# Side-chain edits to a minibinder against RuvA

The binder covers a largely helical surface of RuvA, the Holliday junction branch migration complex subunit from *Chromobacterium violaceum*, where aromatic side chains and proline-bearing loops lie among charged residues. The structures and outcomes described here reflect a predictive model's reading of the interface, not laboratory measurements.

Target sequence: MIGRLSGKLIEKLPPQVVVDVNGVGYEVDVPMTTFYQLPALGQPCTLFTHLAVREDAHLLYGFASKEERQTFRQLIKVTGIGAKIALAILSGMTADELAIAVASEDIKRLSAVPGIGKKTAERLVLELRGKLATGGNLTVPGGLPFAATPDEKSDIVNALLALGYNEKEAAAATKSLPADVTVSEGVRLALKSLMKV

Starting binder, 79 residues: GPLEGKTYAQVRQAILDEAAANQKEGYERMVENMERRARRKAREKGYSQAEYEANLLEMAKAMYQFMAWMFAELEEDAQ

Structure prediction before any mutation:
Amino acid sequence: MIGRLSGKLIEKLPPQVVVDVNGVGYEVDVPMTTFYQLPALGQPCTLFTHLAVREDAHLLYGFASKEERQTFRQLIKVTGIGAKIALAILSGMTADELAIAVASEDIKRLSAVPGIGKKTAERLVLELRGKLATGGNLTVPGGLPFAATPDEKSDIVNALLALGYNEKEAAAATKSLPADVTVSEGVRLALKSLMKV
Amino acid sequence: GPLEGKTYAQVRQAILDEAAANQKEGYERMVENMERRARRKAREKGYSQAEYEANLLEMAKAMYQFMAWMFAELEEDAQ
Repeated sequence: MIGRLSGKLIEKLPPQVVVDVNGVGYEVDVPMTTFYQLPALGQPCTLFTHLAVREDAHLLYGFASKEERQTFRQLIKVTGIGAKIALAILSGMTADELAIAVASEDIKRLSAVPGIGKKTAERLVLELRGKLATGGNLTVPGGLPFAATPDEKSDIVNALLALGYNEKEAAAATKSLPADVTVSEGVRLALKSLMKV
Repeated sequence: GPLEGKTYAQVRQAILDEAAANQKEGYERMVENMERRARRKAREKGYSQAEYEANLLEMAKAMYQFMAWMFAELEEDAQ
């Protein structure tokens, strides 16, 4: 099992990237949410990977976080959801957005993902019910900043909740951040703020 | 390739033209999310308007290529 790659990013050909690890170029397919977070060519990057072994190929799928990879692994267990459809889902919404949509049985939002029809959306709700973690009780109709703010701020709040901070602490730390900060940078900055006494 | 010389508006429309009628809202949401990410990157990197527009076009081309790849094998991963 190849679970993590750390190396130099040498190619970007959507959805595939190539990571050079000591002279070995690993071809890795990624969702667009991960693709857009990647550095410039020639820069170091780290991907959390899932190895799929097929009769005729070894396929690597890569993610910016372990949480996204775990969600991908849950998605591909659903009947009718292969790796490509799972990447499409994670290109259209975050793992936390997916968990909320499944928990709220939001067929319209799920079927709005390119390549996902109503039948597949209904199957997602049925088969993933109770299996996706959100880092707490984040389902709030119309009141969650997540629904009214950029996806990155919602991801930062959810990450802080998963680390054990309460909603008030997480929201306060995230509110002081630039509006469009990356999730990883935002979590790092928010933690620095929260860890000061 | 087929996107060479295209403006952002033309690539954006090509993305939306791939939508089935019942999925148009989802494609529009994906485009909106992409545009929001482009603005964030522009602010983080201090892009000029021209640099912002060039990056947004590059992001849109990447999204279109992803969709083309996904739909080329849809029958293997279909609902």

The starting binder, which serves as the first lead, meets the target mainly through helices 2 and 3. Each design is made from the current lead and compared with it.

## Helix 3 aromatics and the start of helix 2

Arg29→Ala + Phe66→Arg is predicted to diminish binding. In the lead, binder Arg29 on helix 2 lies against the like-charged target Arg109, while Phe66 on helix 3 nestles among target Pro15, Met32, Leu87, Ala88 and Ser91. The edited binder cannot be placed reliably. A charge in that mostly nonpolar pocket is a plausible cause, but neither edit is isolated.

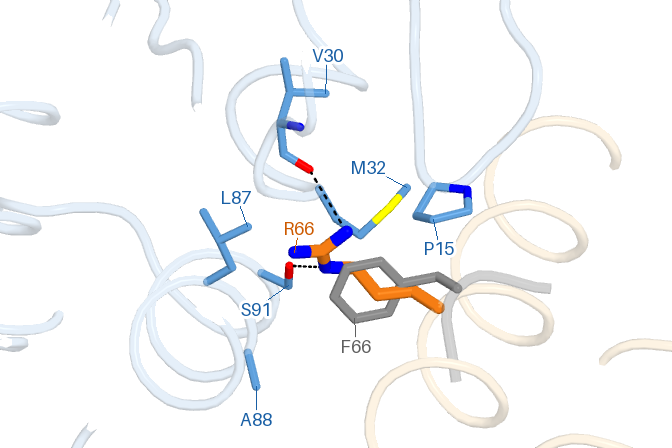
Phe66→Arg, with the old side chain in gray, the new one in orange and target residues, including Pro15, Met32 and Leu87, in blue. The close-ups each come from a single predicted structure, whose polar contacts are dashed; the discussion ignores those that don't recur across predictions.

Trp69→Gln is expected to leave binding about the same, and the lead stands. The helix 3 tryptophan touches target Pro15, Lys84 and Leu87, whereas glutamine reaches only Pro15 in a shifted pose. The large ring appears dispensable in this background.

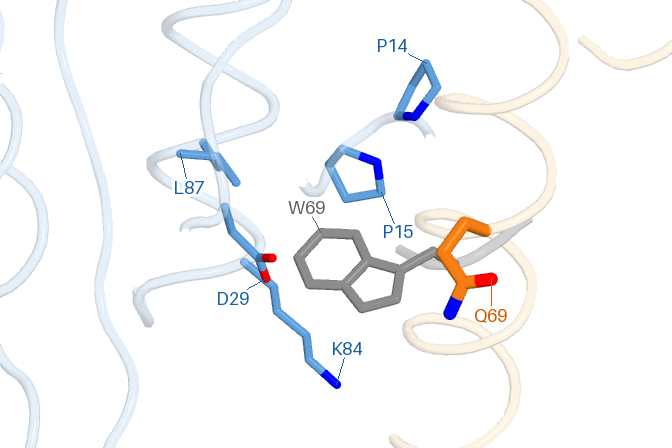
Trp69→Gln near target Pro15, Lys84 and Leu87.

Arg29→Pro is predicted to boost binding greatly, and this design becomes the current lead. Proline rests against target Ala112 instead of crowding Arg109. The binder repositions, and its Arg37 gains a salt bridge to target Glu97 while its Glu73 loses one to Lys84. Relief of charge repulsion probably contributes, and proline is often well tolerated near the start of a helix.

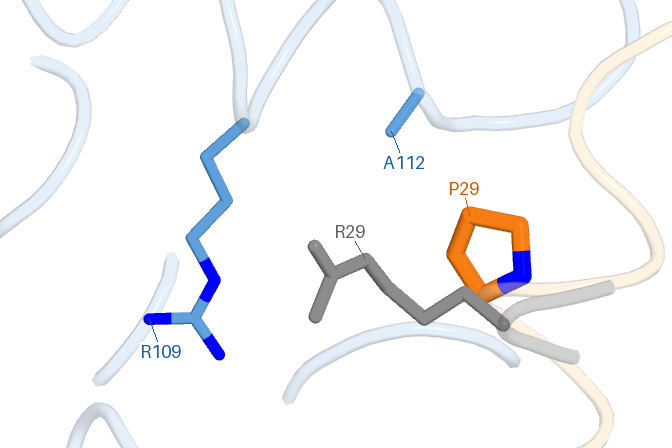
Arg29→Pro beside target Arg109 and Ala112.

## The surface around target Gly92 and Pro114

For Asn33→Thr, little change in binding is predicted, and the edit is not kept. On helix 2, Asn33 hydrogen-bonds to the backbone of target Gly92, which threonine only grazes. A new contact between binder Arg36 and target Tyr165 may offset the loss.

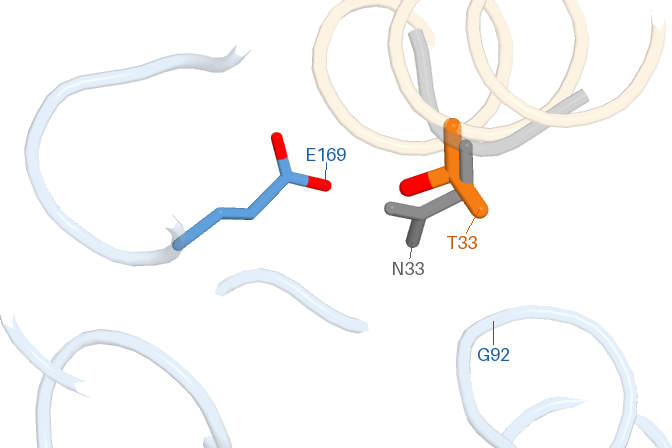
Asn33→Thr with target Gly92 and Glu169.

Met30→Asn is expected to hurt. The helix 2 methionine lies across target Ser91, Gly92 and Pro114, while the shorter, polar asparagine merely brushes Gly92 and Arg109. The pose moves and, despite some new contacts, loses hydrogen bonds to target Gly92, Tyr36 and Lys84. A long nonpolar side chain seems to seat this helix better.

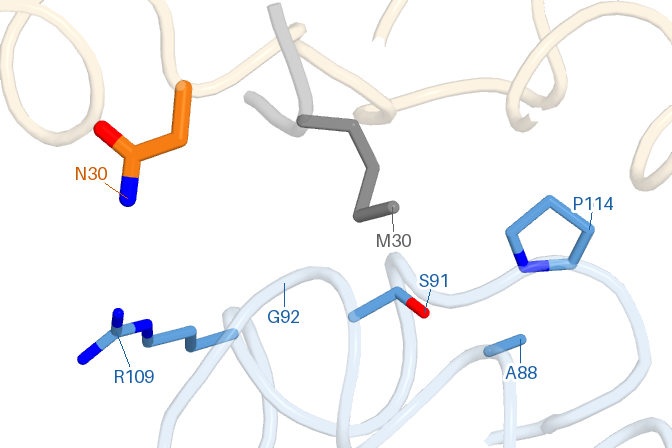
Met30→Asn among target Ser91, Gly92, Arg109 and Pro114.

Met70→Arg is predicted to diminish binding sharply. In the current lead, this helix 3 methionine contacts target Lys84 and Ala88. Arginine instead meets target Pro114 and hydrogen-bonds to its backbone, and binder Trp69 loses its hold on Lys84 as the pose shifts. A positive charge is probably a poor substitute for nonpolar packing beside a lysine.

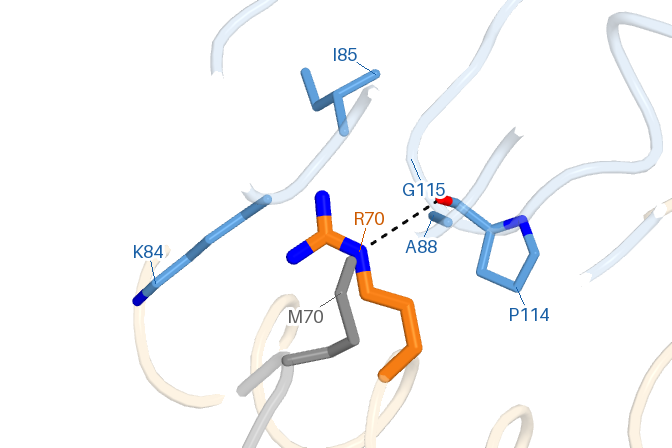
Met70→Arg with target Lys84, Ala88 and Pro114.

## Along the two contact helices

With Ala62→Lys, binding is predicted to diminish greatly. The small helix 3 alanine fits against target Pro14 and Phe35. No dependable pose emerges for the lysine design, so its contacts are unknown, but the site likely lacks room for a long, charged side chain.

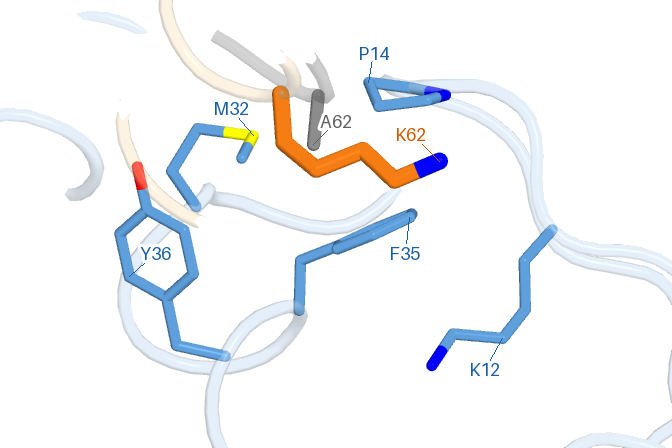
Ala62→Lys near target Lys12, Pro14 and Phe35.

Asn33→Pro is expected to hurt binding. The hydrogen bond to target Gly92 gives way to glancing contacts with Gly92, Glu97 and Arg109. Binder Lys24 engages target Ser111 through Val113 in the shifted pose, but Met30 leaves target Ser91 and Pro114. Deeper into helix 2 than position 29, proline may distort the backbone.

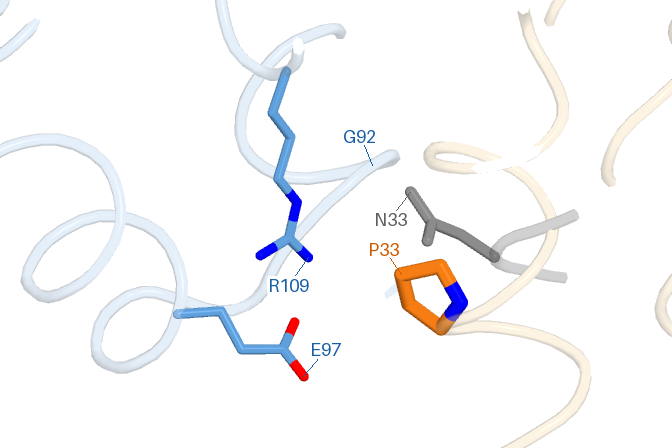
Asn33→Pro with target Gly92, Glu97 and Arg109.

The design carrying Glu76→His is predicted to have greatly diminished binding. Neither side chain keeps a consistent contact with the target from this site late in helix 3. As the pose shifts, target Lys84 trades a hydrogen bond with the backbone of binder Trp69 for a salt bridge with Glu73. These contacts do not explain so large an effect.

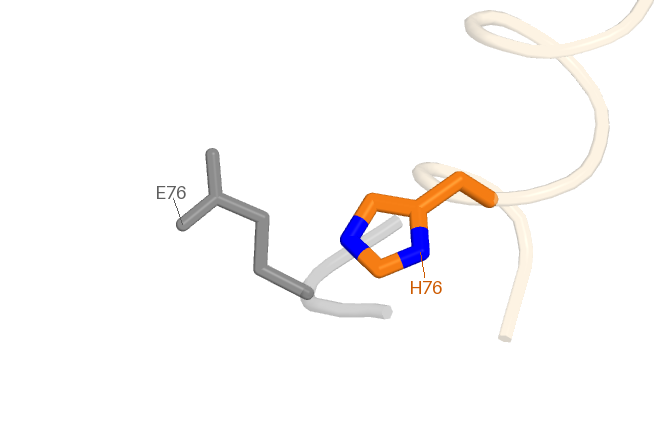
Glu76→His, with the old binder laid onto the new pose and no target residue near enough to draw.

Phe66→Asn is expected to hurt severely. In the current lead, the ring spans target Pro15, Met32, Ala88 and Ser91. Asparagine retains only Met32, and binder Ala62 slips away from target Pro14. Together with the earlier arginine design, this suggests that the pocket prefers nonpolar bulk.

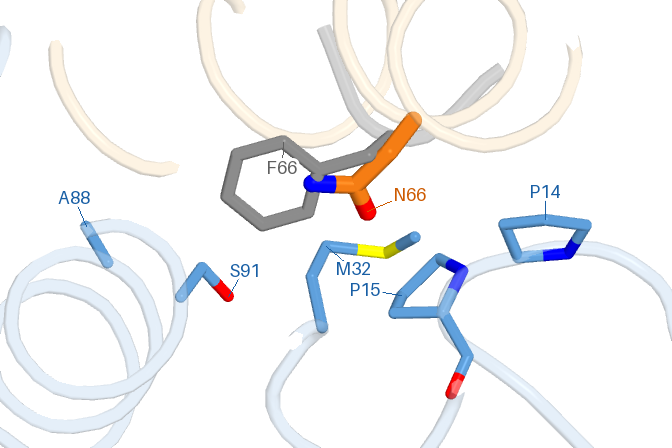
Phe66→Asn among target Pro15, Met32, Ala88 and Ser91.

## Helix 2 near target Tyr36, Glu97 and Gly164

Arg37→Met is expected to help, and it joins Pro29 in the current lead. The salt bridge to target Glu97 is exchanged for packing against target Thr33 and Tyr36. In the adjusted pose, binder Asn33 moves its hydrogen bond from the backbone of target Gly92 to that of Ser91, and binder Arg36 reaches target Tyr165. Flexible, nonpolar methionine plausibly suits the neighboring tyrosine ring.

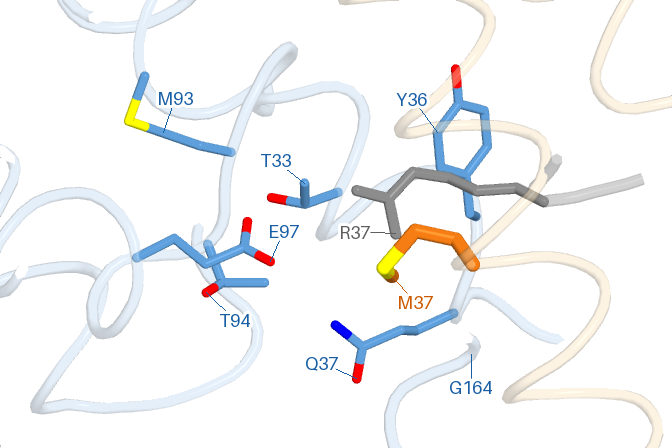
Arg37→Met with target Thr33, Tyr36 and Glu97.

Predicted binding holds roughly steady with Arg39→Leu + Met63→Phe, and the pair is not carried forward. Leucine gives up the hydrogen bond and packing between binder Arg39 and target Gly164. Position 63 on helix 3 only skims target Met32 and Tyr36 with either side chain. New packing by binder Met70 and Leu74 may balance the losses along helix 2.

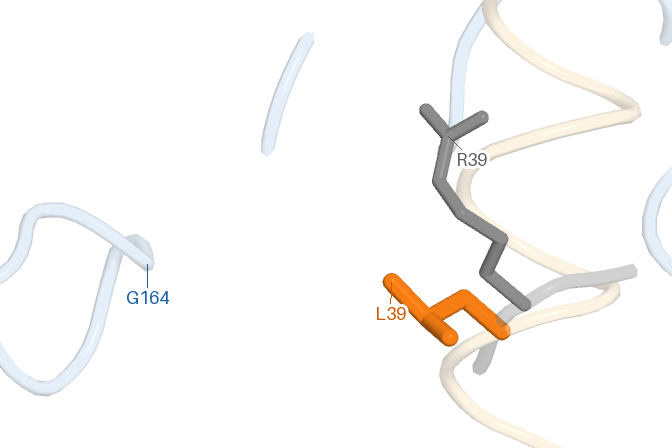
Arg39→Leu beside target Gly164.

Met34→Val + Arg43→Val is predicted to diminish binding. Valine at binder position 34 still touches target Tyr36, but at 43 it drops the arginine's contact with target Leu161. Binder Met30 also loses packing, although Lys24 gains hydrogen bonds. Valine's short reach and low helix propensity could matter at either site.

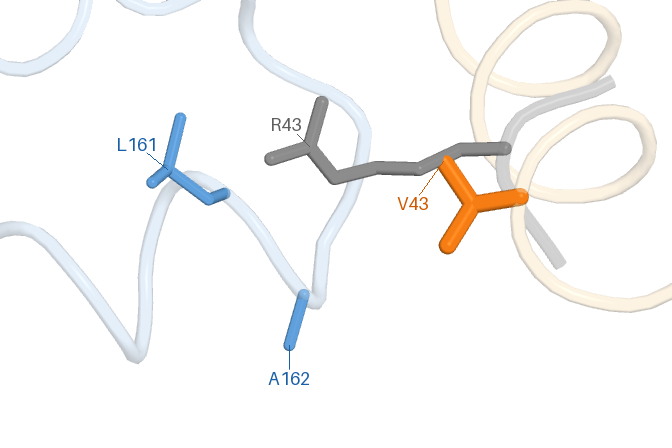
Arg43→Val near target Leu161 and Ala162.

Met37→Asp is expected to hurt a great deal. Methionine's packing on target Thr33 and Tyr36 disappears, and aspartate finds no lasting partner. Short and negative, it apparently offers neither the nonpolar surface of methionine nor arginine's pairing with target Glu97.

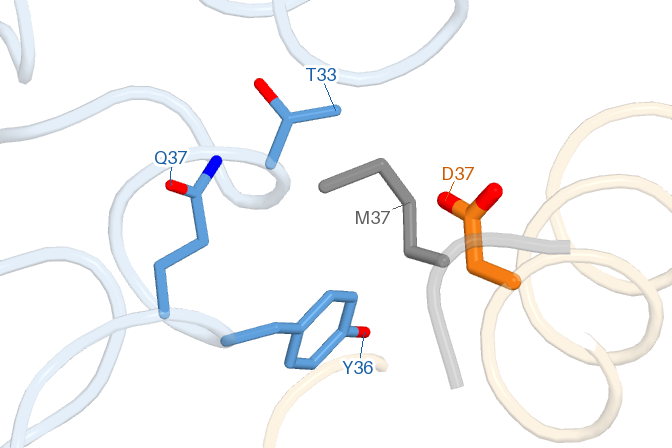
Met37→Asp with target Thr33, Tyr36 and Gln37.

Glu18→Leu + Asn33→Thr is predicted to boost binding, and both edits are kept. Position 18 on helix 1 has no stable target contact before or after. Binder Thr33 hydrogen-bonds to and rests against target Glu97, replacing asparagine's contacts with Ser91 and Gly92. Binder Lys24 engages target Ser111 through Val113, while Tyr27 and Met30 leave target Pro114. Threonine alone is neutral in the earlier Arg37 background, so the gain could come from Leu18, from threonine's new context, or from both.

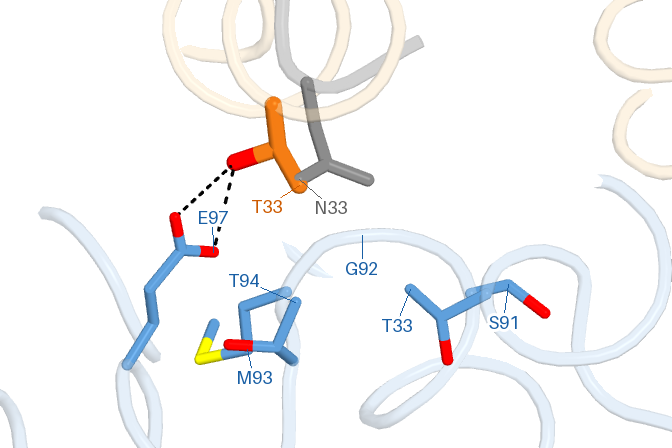
Binder Asn33→Thr with target Ser91, Gly92 and Glu97.

## The complete interface

The best design overall carries Glu18→Leu + Arg29→Pro + Asn33→Thr + Arg37→Met. Its interface is modelled with confidence, and its predicted binding is far better than that of the starting binder.

Final sequence: GPLEGKTYAQVRQAILDLAAANQKEGYEPMVETMERMARRKAREKGYSQAEYEANLLEMAKAMYQFMAWMFAELEEDAQ

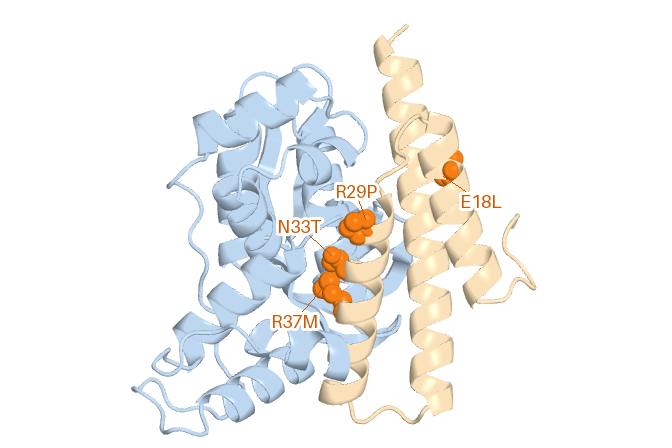
The final complex, with the target in pale blue, the binder in pale orange and side chains that differ from the start as orange spheres.

The predictions favor a nonpolar center shared between the two contact helices. On helix 3, this means a small residue at 62 against target Phe35, an aromatic ring at 66 in the pocket by target Pro15 and Met32, and methionine at 70 by target Ala88. On helix 2, they favor methionine at 30 over target Gly92 and at 37 against target Tyr36, with proline preferred to arginine at 29 near target Arg109.

Polar contacts ring this center in the final model, though their separate contributions are untested. Binder Lys24 bonds to the target backbone around Val113, binder Thr33 and Arg36 meet target Glu97, and binder Glu73 and Asp77 pair with target Lys84. Binder positions 39, 63 and 69 appear more tolerant. The predictions disfavor short polar side chains at 30, 37 and 66, long positive ones at 62 and 70, proline at 33 and, for reasons the contacts leave open, histidine at 76.